Student: The target is a DoxX family protein: MFNYMNNLYIAKEMYNAGKGKLQGNEDLAKLFDEFGYSEEMMKVVGGVETAGAVLLALSIFSKKFNQAGALLVEGVMLGAIYSHLKAGHGYDATKNARNILALNTTSLLTSFKKDK

The starting nanobody is: EVQLVESGGGLVQPGGSLRLSCAASGFTFDDYGMSWVRQAPGKGLEWVATIIDIADLKYYVDSVKGRFTISRDNAKKSLYLQMNSLRAEDTAVYYCARIDPDVQNARDAEDYEHRGQGTLVTVSS

Modelled complex:
Amino acid sequence: MFNYMNNLYIAKEMYNAGKGKLQGNEDLAKLFDEFGYSEEMMKVVGGVETAGAVLLALSIFSKKFNQAGALLVEGVMLGAIYSHLKAGHGYDATKNARNILALNTTSLLTSFKKDK
Amino acid sequence: EVQLVESGGGLVQPGGSLRLSCAASGFTFDDYGMSWVRQAPGKGLEWVATIIDIADLKYYVDSVKGRFTISRDNAKKSLYLQMNSLRAEDTAVYYCARIDPDVQNARDAEDYEHRGQGTLVTVSS
């Protein structure tokens, strides 16, 4: 059974990633420049990651929060994978995003299952 | 071994205040959400409040909202409950609880495996 600690792990990863982008971390700004994205876009992505993290943290109170948070994280992780590949960073550069995507997809699907 | 030790309970008049503390050991405190649950005399366990370690998100049962404040200090590995405007119905043994991996809903107070021994709060004239 997928459990809340997996959601919390995803939420912690997304919260840290979002905080770094919103704070204007230099290494992340360089990465987004390599993707061809503005710093404004980096901060938008950071906001989405933070919102997803908060919603997943709140999933222990409602599947609705799980669904909303997981949808946001799914989109961002797919975007990250696409951006790394488009920028020519290689498949290995997508590993962290792919790992989070796998856990998040399971969380998303489980959030729609009816409790027995 | 997980240990949770509650303190700060006592006898207080209606409208008064108390601050409960919980000292945690035996696990990485920062990695877990934490809850307060309580048991009134002759009744079952009731969830009171939860704090999640991301952005210090806090959630309360409706009957205590606006009166109780949950907080934590990760450096001291401590959980707190500030209780204001106390009422007779708040009389209970208060337990500090860790949110374990298999908890499905924080409101299900009976599902908290790791709780302390409790501290008694009596609100009476």

Every structure here, and every gain, loss or tie in binding, is computed rather than measured.

Numbering sequentially along each chain, binder I54 rests against target L8, A11, K12, Y15 and A57, and binder V103 against target I60. Should I prioritize I54R+V103T when choosing which binders to make?

Tutor: No, predicted binding falls sharply, and the mutant has no reliable placement on the target. Arginine may fit poorly in a largely nonpolar patch, and threonine adds polarity beside target I60. Either could be responsible.

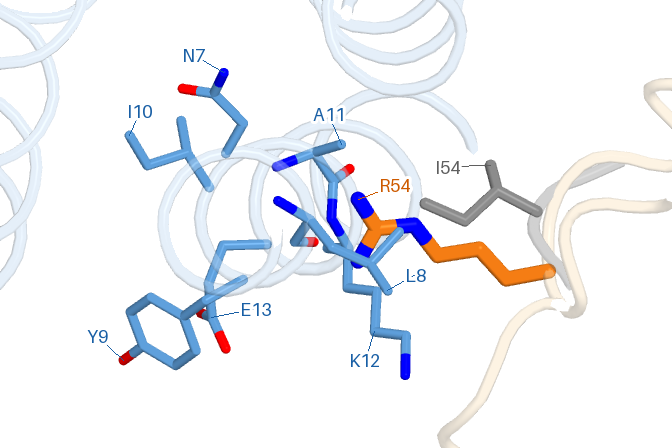
I54R overlaid on the earlier pose near target L8, A11 and K12, with the old side chain gray, the new one orange and target residues blue. The close-ups each come from a single predicted structure, whose polar contacts are dashed; only those that persist from model to model count as bonds in the text.

Student: Binder Y59 lies against target L58 and F61. Does Y59M weaken or strengthen the grip?

Tutor: It strengthens the predicted grip, so this becomes the best design so far. Methionine touches the same residues, and its flexible, nonpolar chain may fit them more comfortably than a rigid ring.

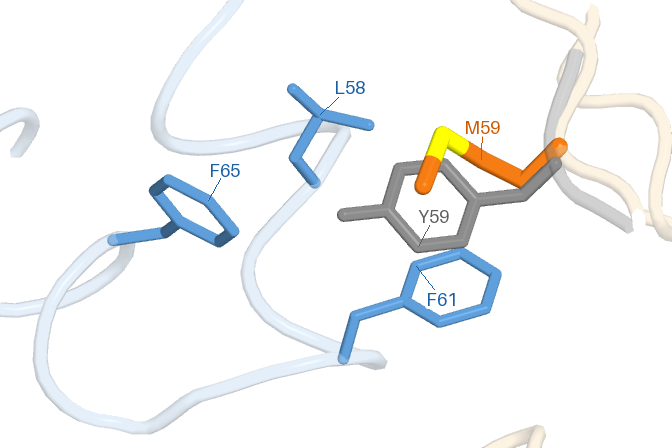
Y59M beside target L58, F61 and F65.

Student: M59D puts an acid where that methionine meets target L58 and F61. It would impair recognition, true?

Tutor: True, predicted recognition is badly impaired, and no convincing complex forms. Burying a charge against these hydrophobic side chains is probably costly, so M59 stays.

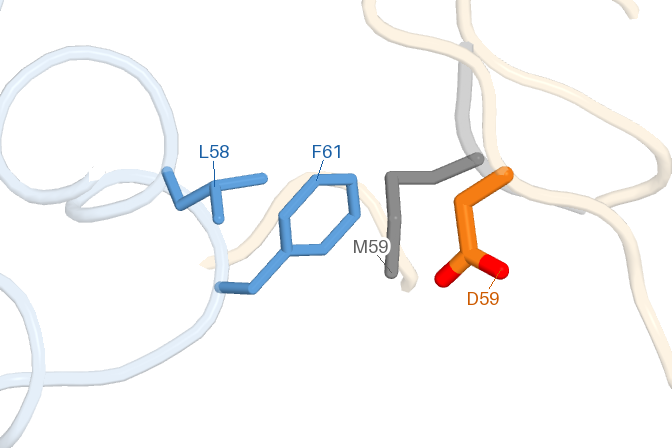
M59D beside target L58 and F61.

Student: Binder D53 only grazes target K12, while binder V103 contacts target I60. If I introduce D53A+V103P, does binding go down?

Tutor: Yes, it is predicted to drop steeply, leaving the binding mode uncertain. Proline could distort the CDR3 loop, or the aspartate could be supporting CDR2. This mutant cannot separate those possibilities.

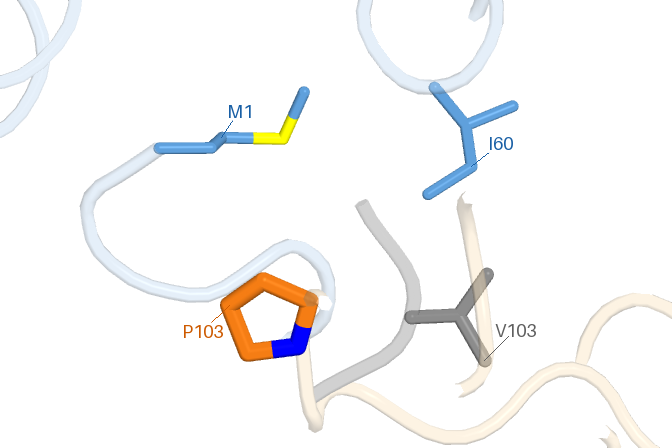
V103P overlaid on the earlier pose near target M1 and I60.

Student: Binder M59 touches target L58 and F61. Binder A106 touches target I60 and F61, with a backbone-to-backbone hydrogen bond to I60. Should I prioritize M59V+A106L?

Tutor: No, expected binding falls a long way, with no dependable pose. Valine may lack methionine's reach, leucine may crowd alanine's space, or both.

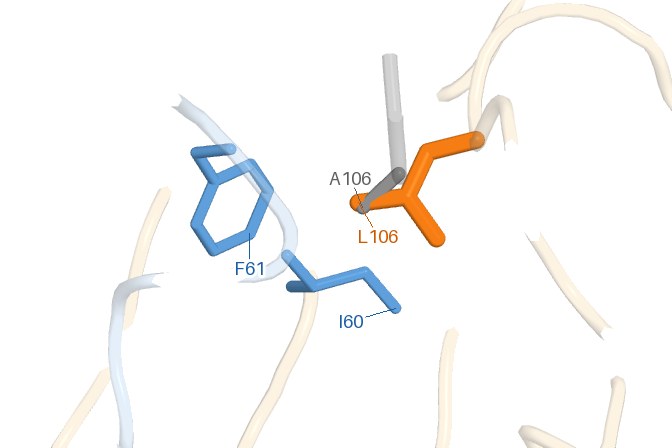
A106L beside target I60 and F61.

Student: Binder R107 leans on target F61 and hydrogen-bonds to its backbone. Does R107Y weaken or strengthen the grip?

Tutor: Neither, the modelled grip is essentially unchanged, and R107 stays. Tyrosine still touches F61 without the hydrogen bond, and binder V103 loses target I60. Perhaps in compensation, target Y4 gains a contact with binder I99 and a backbone hydrogen bond with binder P101.

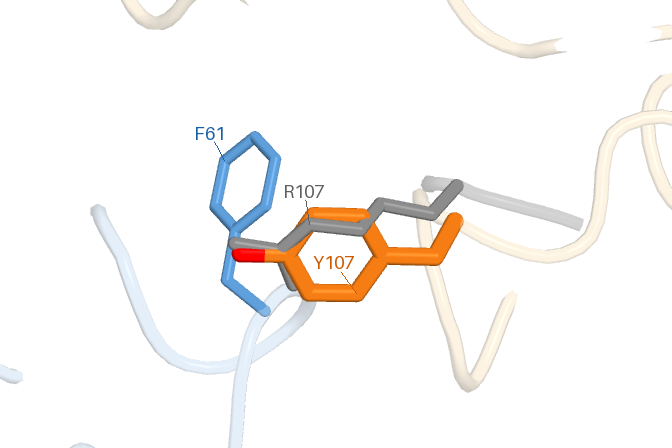
R107Y beside target F61.

Student: Binder L57 sits against target V54 and L58. Is it true that L57Q would impair recognition?

Tutor: True, predicted recognition suffers greatly. Glutamine keeps target V54 but loses L58, suggesting that a polar amide is a poor substitute for leucine on this greasy stretch of helix.

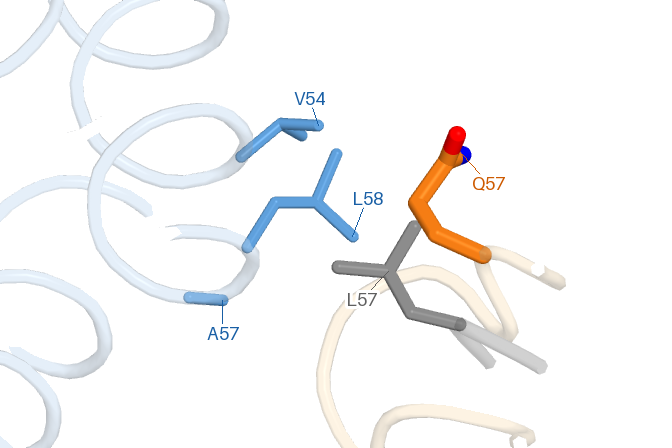
L57Q beside target V54, A57 and L58.

Student: Binder V103 contacts target I60. If I introduce V103L, does binding go down?

Tutor: No, computed binding goes up, making this the best design so far. Leucine keeps the I60 contact, binder I99 gains target Y4, and binder N105 hydrogen-bonds to the backbone of target F61. The longer side chain may help the whole loop settle.

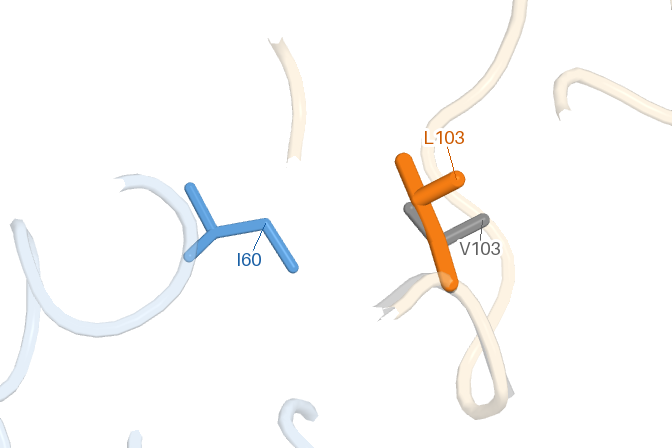
V103L beside target I60.

Student: Binder I99 now touches target Y4 and I60, and binder L103 also meets I60. Should I prioritize I99R+L103F?

Tutor: No, deprioritize it. Predicted binding falls heavily, and no trustworthy arrangement emerges. A new charge, a bulkier ring, or both may disrupt the packing around target I60.

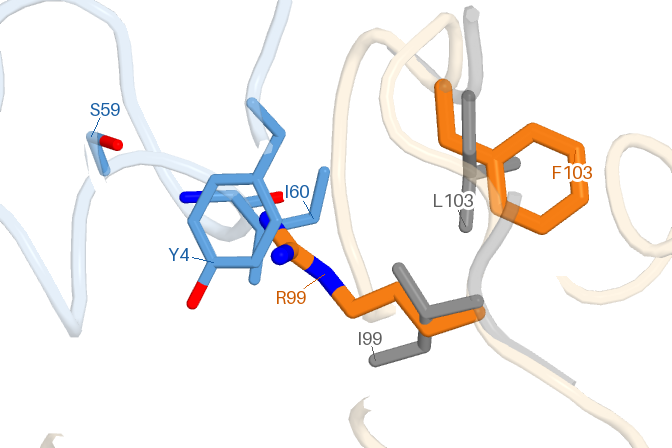
I99R+L103F overlaid on the earlier pose near target Y4, S59 and I60.

Student: Binder I52 contacts target A57, and binder L57 contacts target V54 and L58. Does I52L+L57F weaken or strengthen the grip?

Tutor: It greatly weakens the predicted grip, and the binder cannot be placed with confidence. Both edits preserve hydrophobicity, so shape probably matters at one or both positions.

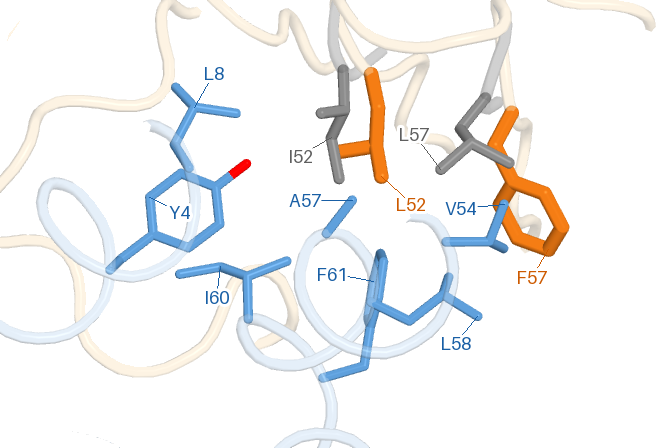
I52L+L57F among target residues including V54, A57, L58 and F61.

Student: Binder G33 has no consistent target contact, and binder Q104 only brushes target I60 and D115. G33P+Q104E would impair recognition, true?

Tutor: Not true, recognition is predicted to improve, and both edits join the best design so far. Proline meets target L8 and may stiffen CDR1, while glutamate sits near the similarly negative target D115. The proline contact looks more helpful, but neither edit is tried alone.

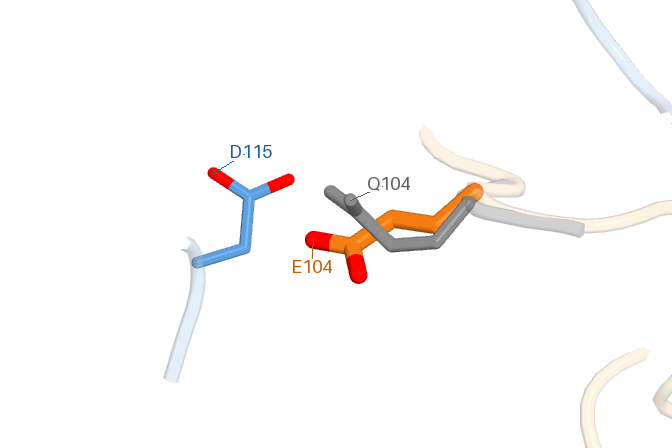
Q104E beside target D115.

Student: Binder I54 currently touches target A11, K12, Y15 and A57. So if I introduce I54V, does binding go down?

Tutor: No, predicted binding holds about steady, and I54 is retained. Valine loses target A11, and binder I99 loses target I60. The smaller branched side chain still reaches target K12, Y15 and A57, which seems sufficient.

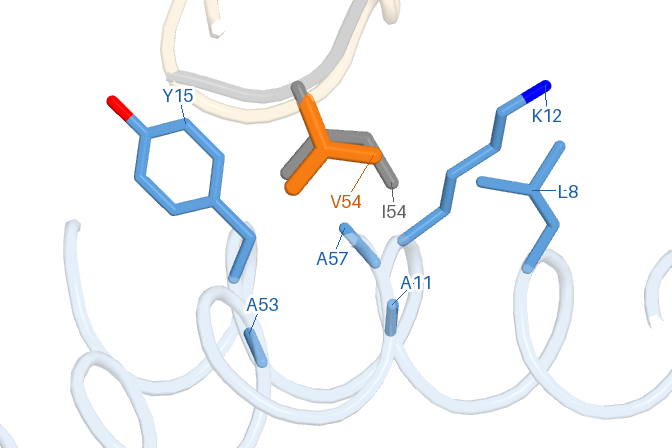
I54V among target residues including A11, K12, Y15 and A57.

Student: Binder P33 rests on target L8, and binder P101 on target N3 and M5. Should I prioritize P33F+P101S?

Tutor: No, computed binding falls sharply. The binder shifts, with phenylalanine meeting target L8, A11 and K12, and serine meeting target Y9. Binder Y32 loses target M5, and binder I99 loses target I60. Added bulk or the loss of either proline's rigidity could explain the move.

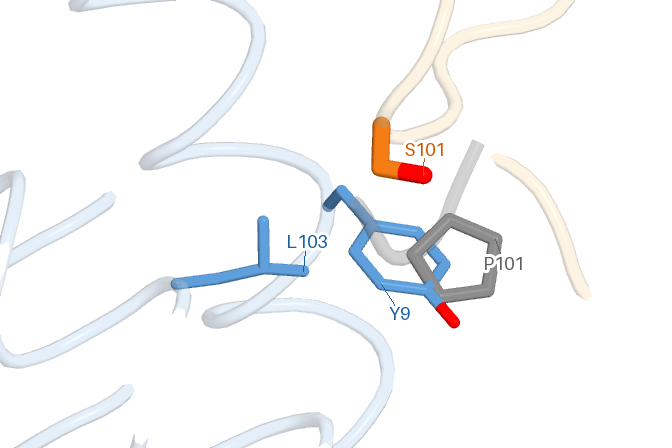
P101S near the target's Y9 and L103, with the old binder overlaid on the new pose.

Student: Binder M59 lies against target L58 and F61, and binder L103 against target I60. Does M59Y+L103Q weaken or strengthen the grip?

Tutor: It weakens the expected grip. Tyrosine keeps both partners, but glutamine hardly reaches I60, although binder P101 gains a backbone hydrogen bond with target Y4. The earlier comparison favors methionine over tyrosine, and thinner packing on I60 may add to that cost.

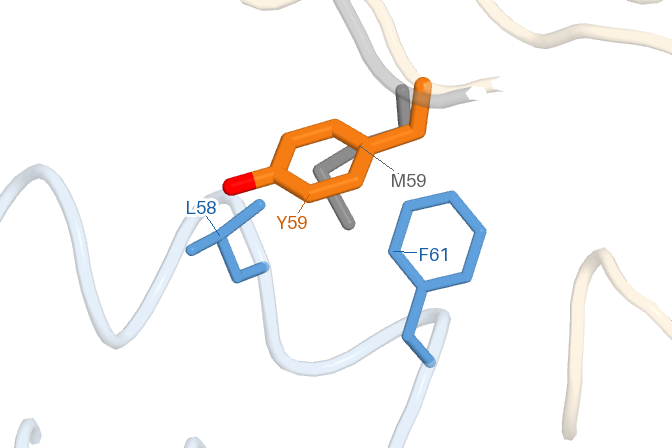
M59Y beside target L58 and F61.

Student: Binder P33 touches target L8, while binder A106 hydrogen-bonds to target I60 and nestles against it and F61. Would P33D+A106I impair recognition?

Tutor: Yes, predicted recognition is severely impaired, with no credible pose. Aspartate may be too polar beside target L8, and branched isoleucine may crowd the close backbone approach. Their shares of the loss are unknown.

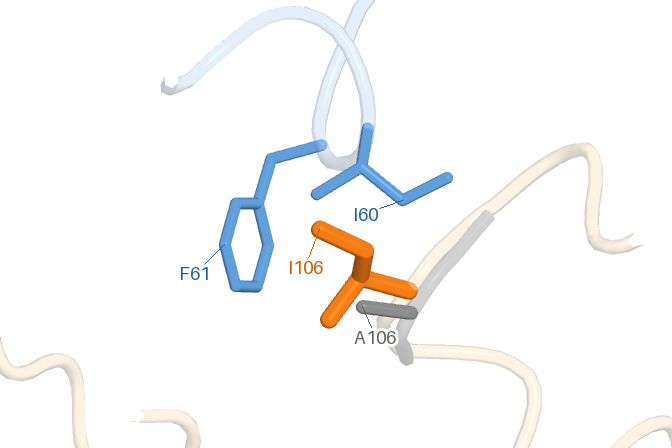
A106I overlaid on the earlier pose near target I60 and F61.

Student: If I introduce A106W alone, at that same contact with target I60 and F61, does binding go down?

Tutor: Yes, modelled binding drops steeply. Tryptophan touches both residues, but the backbone hydrogen bond disappears. Binder T50 also loses target F61, and binder I99 loses target Y4 and I60. The large ring probably props the surfaces apart.

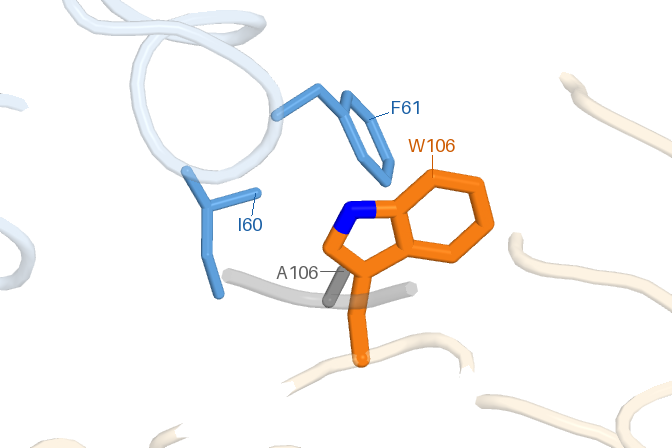
A106W beside target I60 and F61.

Student: A106Y replaces that alanine beside target I60 and F61 with a different ring. Should I prioritize it?

Tutor: No, predicted binding falls far. Tyrosine keeps only F61 and loses the hydrogen bond. Binder I52 gains target F61, but binder W47, M59 and I99 lose target F61, L58 and Y4, respectively. Excess bulk is again the likely cause.

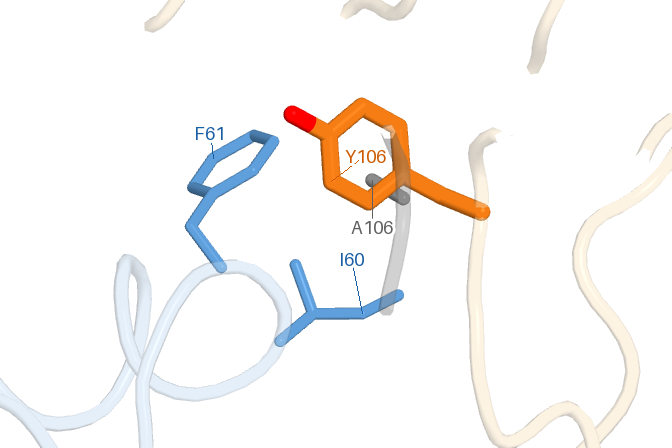
A106Y beside target I60 and F61.

Student: Binder E104 sits near the like charge of target D115. Does E104K weaken or strengthen the grip?

Tutor: Neither, the predicted grip is essentially unchanged, so E104 stays. Lysine only skims target I60 and D115, and binder I99 loses target I60. Charge here seems to matter little, perhaps because water screens it.

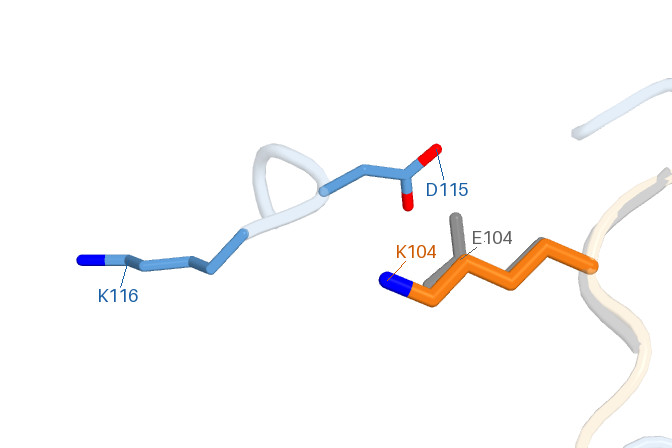
E104K beside target D115 and K116.

Student: Which design comes out best overall?

Tutor: The one carrying G33P+Y59M+V103L+Q104E. Its predicted binding is far better than the starting design's, and its interface is modelled with confidence.

Its sequence is: EVQLVESGGGLVQPGGSLRLSCAASGFTFDDYPMSWVRQAPGKGLEWVATIIDIADLKMYVDSVKGRFTISRDNAKKSLYLQMNSLRAEDTAVYYCARIDPDLENARDAEDYEHRGQGTLVTVSS

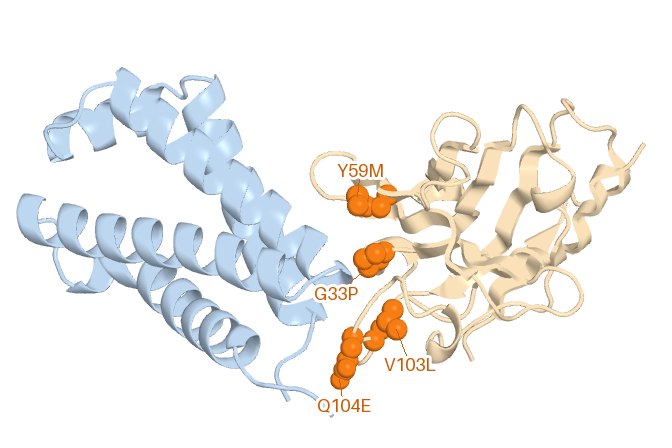
The final complex, with the target pale blue, the binder pale orange and side chains that differ from the start as orange spheres.

Student: What does this target want from a binder?

Tutor: The predictions favor closely fitted hydrophobic side chains on its helices. Binder I52, L57 and M59 cover target V54, A57, L58 and F61, with framework W47 and T50 also meeting F61. Leucine is favored over glutamine at binder position 57, and methionine over tyrosine or aspartate at 59.

Around target I60, they favor the binder's aliphatic I99 and L103 and a small A106, whose backbone can approach closely enough to hydrogen-bond. Binder N105 and R107 bond to the backbone of target F61. Toward the target's N-terminus, binder Y32, P33 and P101 cover target N3, M5 and L8, while isoleucine or valine at binder position 54 rests on target K12 and Y15.

Binder position 104 tolerates either charge, and 107 accepts tyrosine. The predictions argue against bulk at 106 and against polar or charged replacements at 57 and 59. Paired edits suggest, less firmly, avoiding charge at 33, 54 and 99, and proline or polar side chains at 103.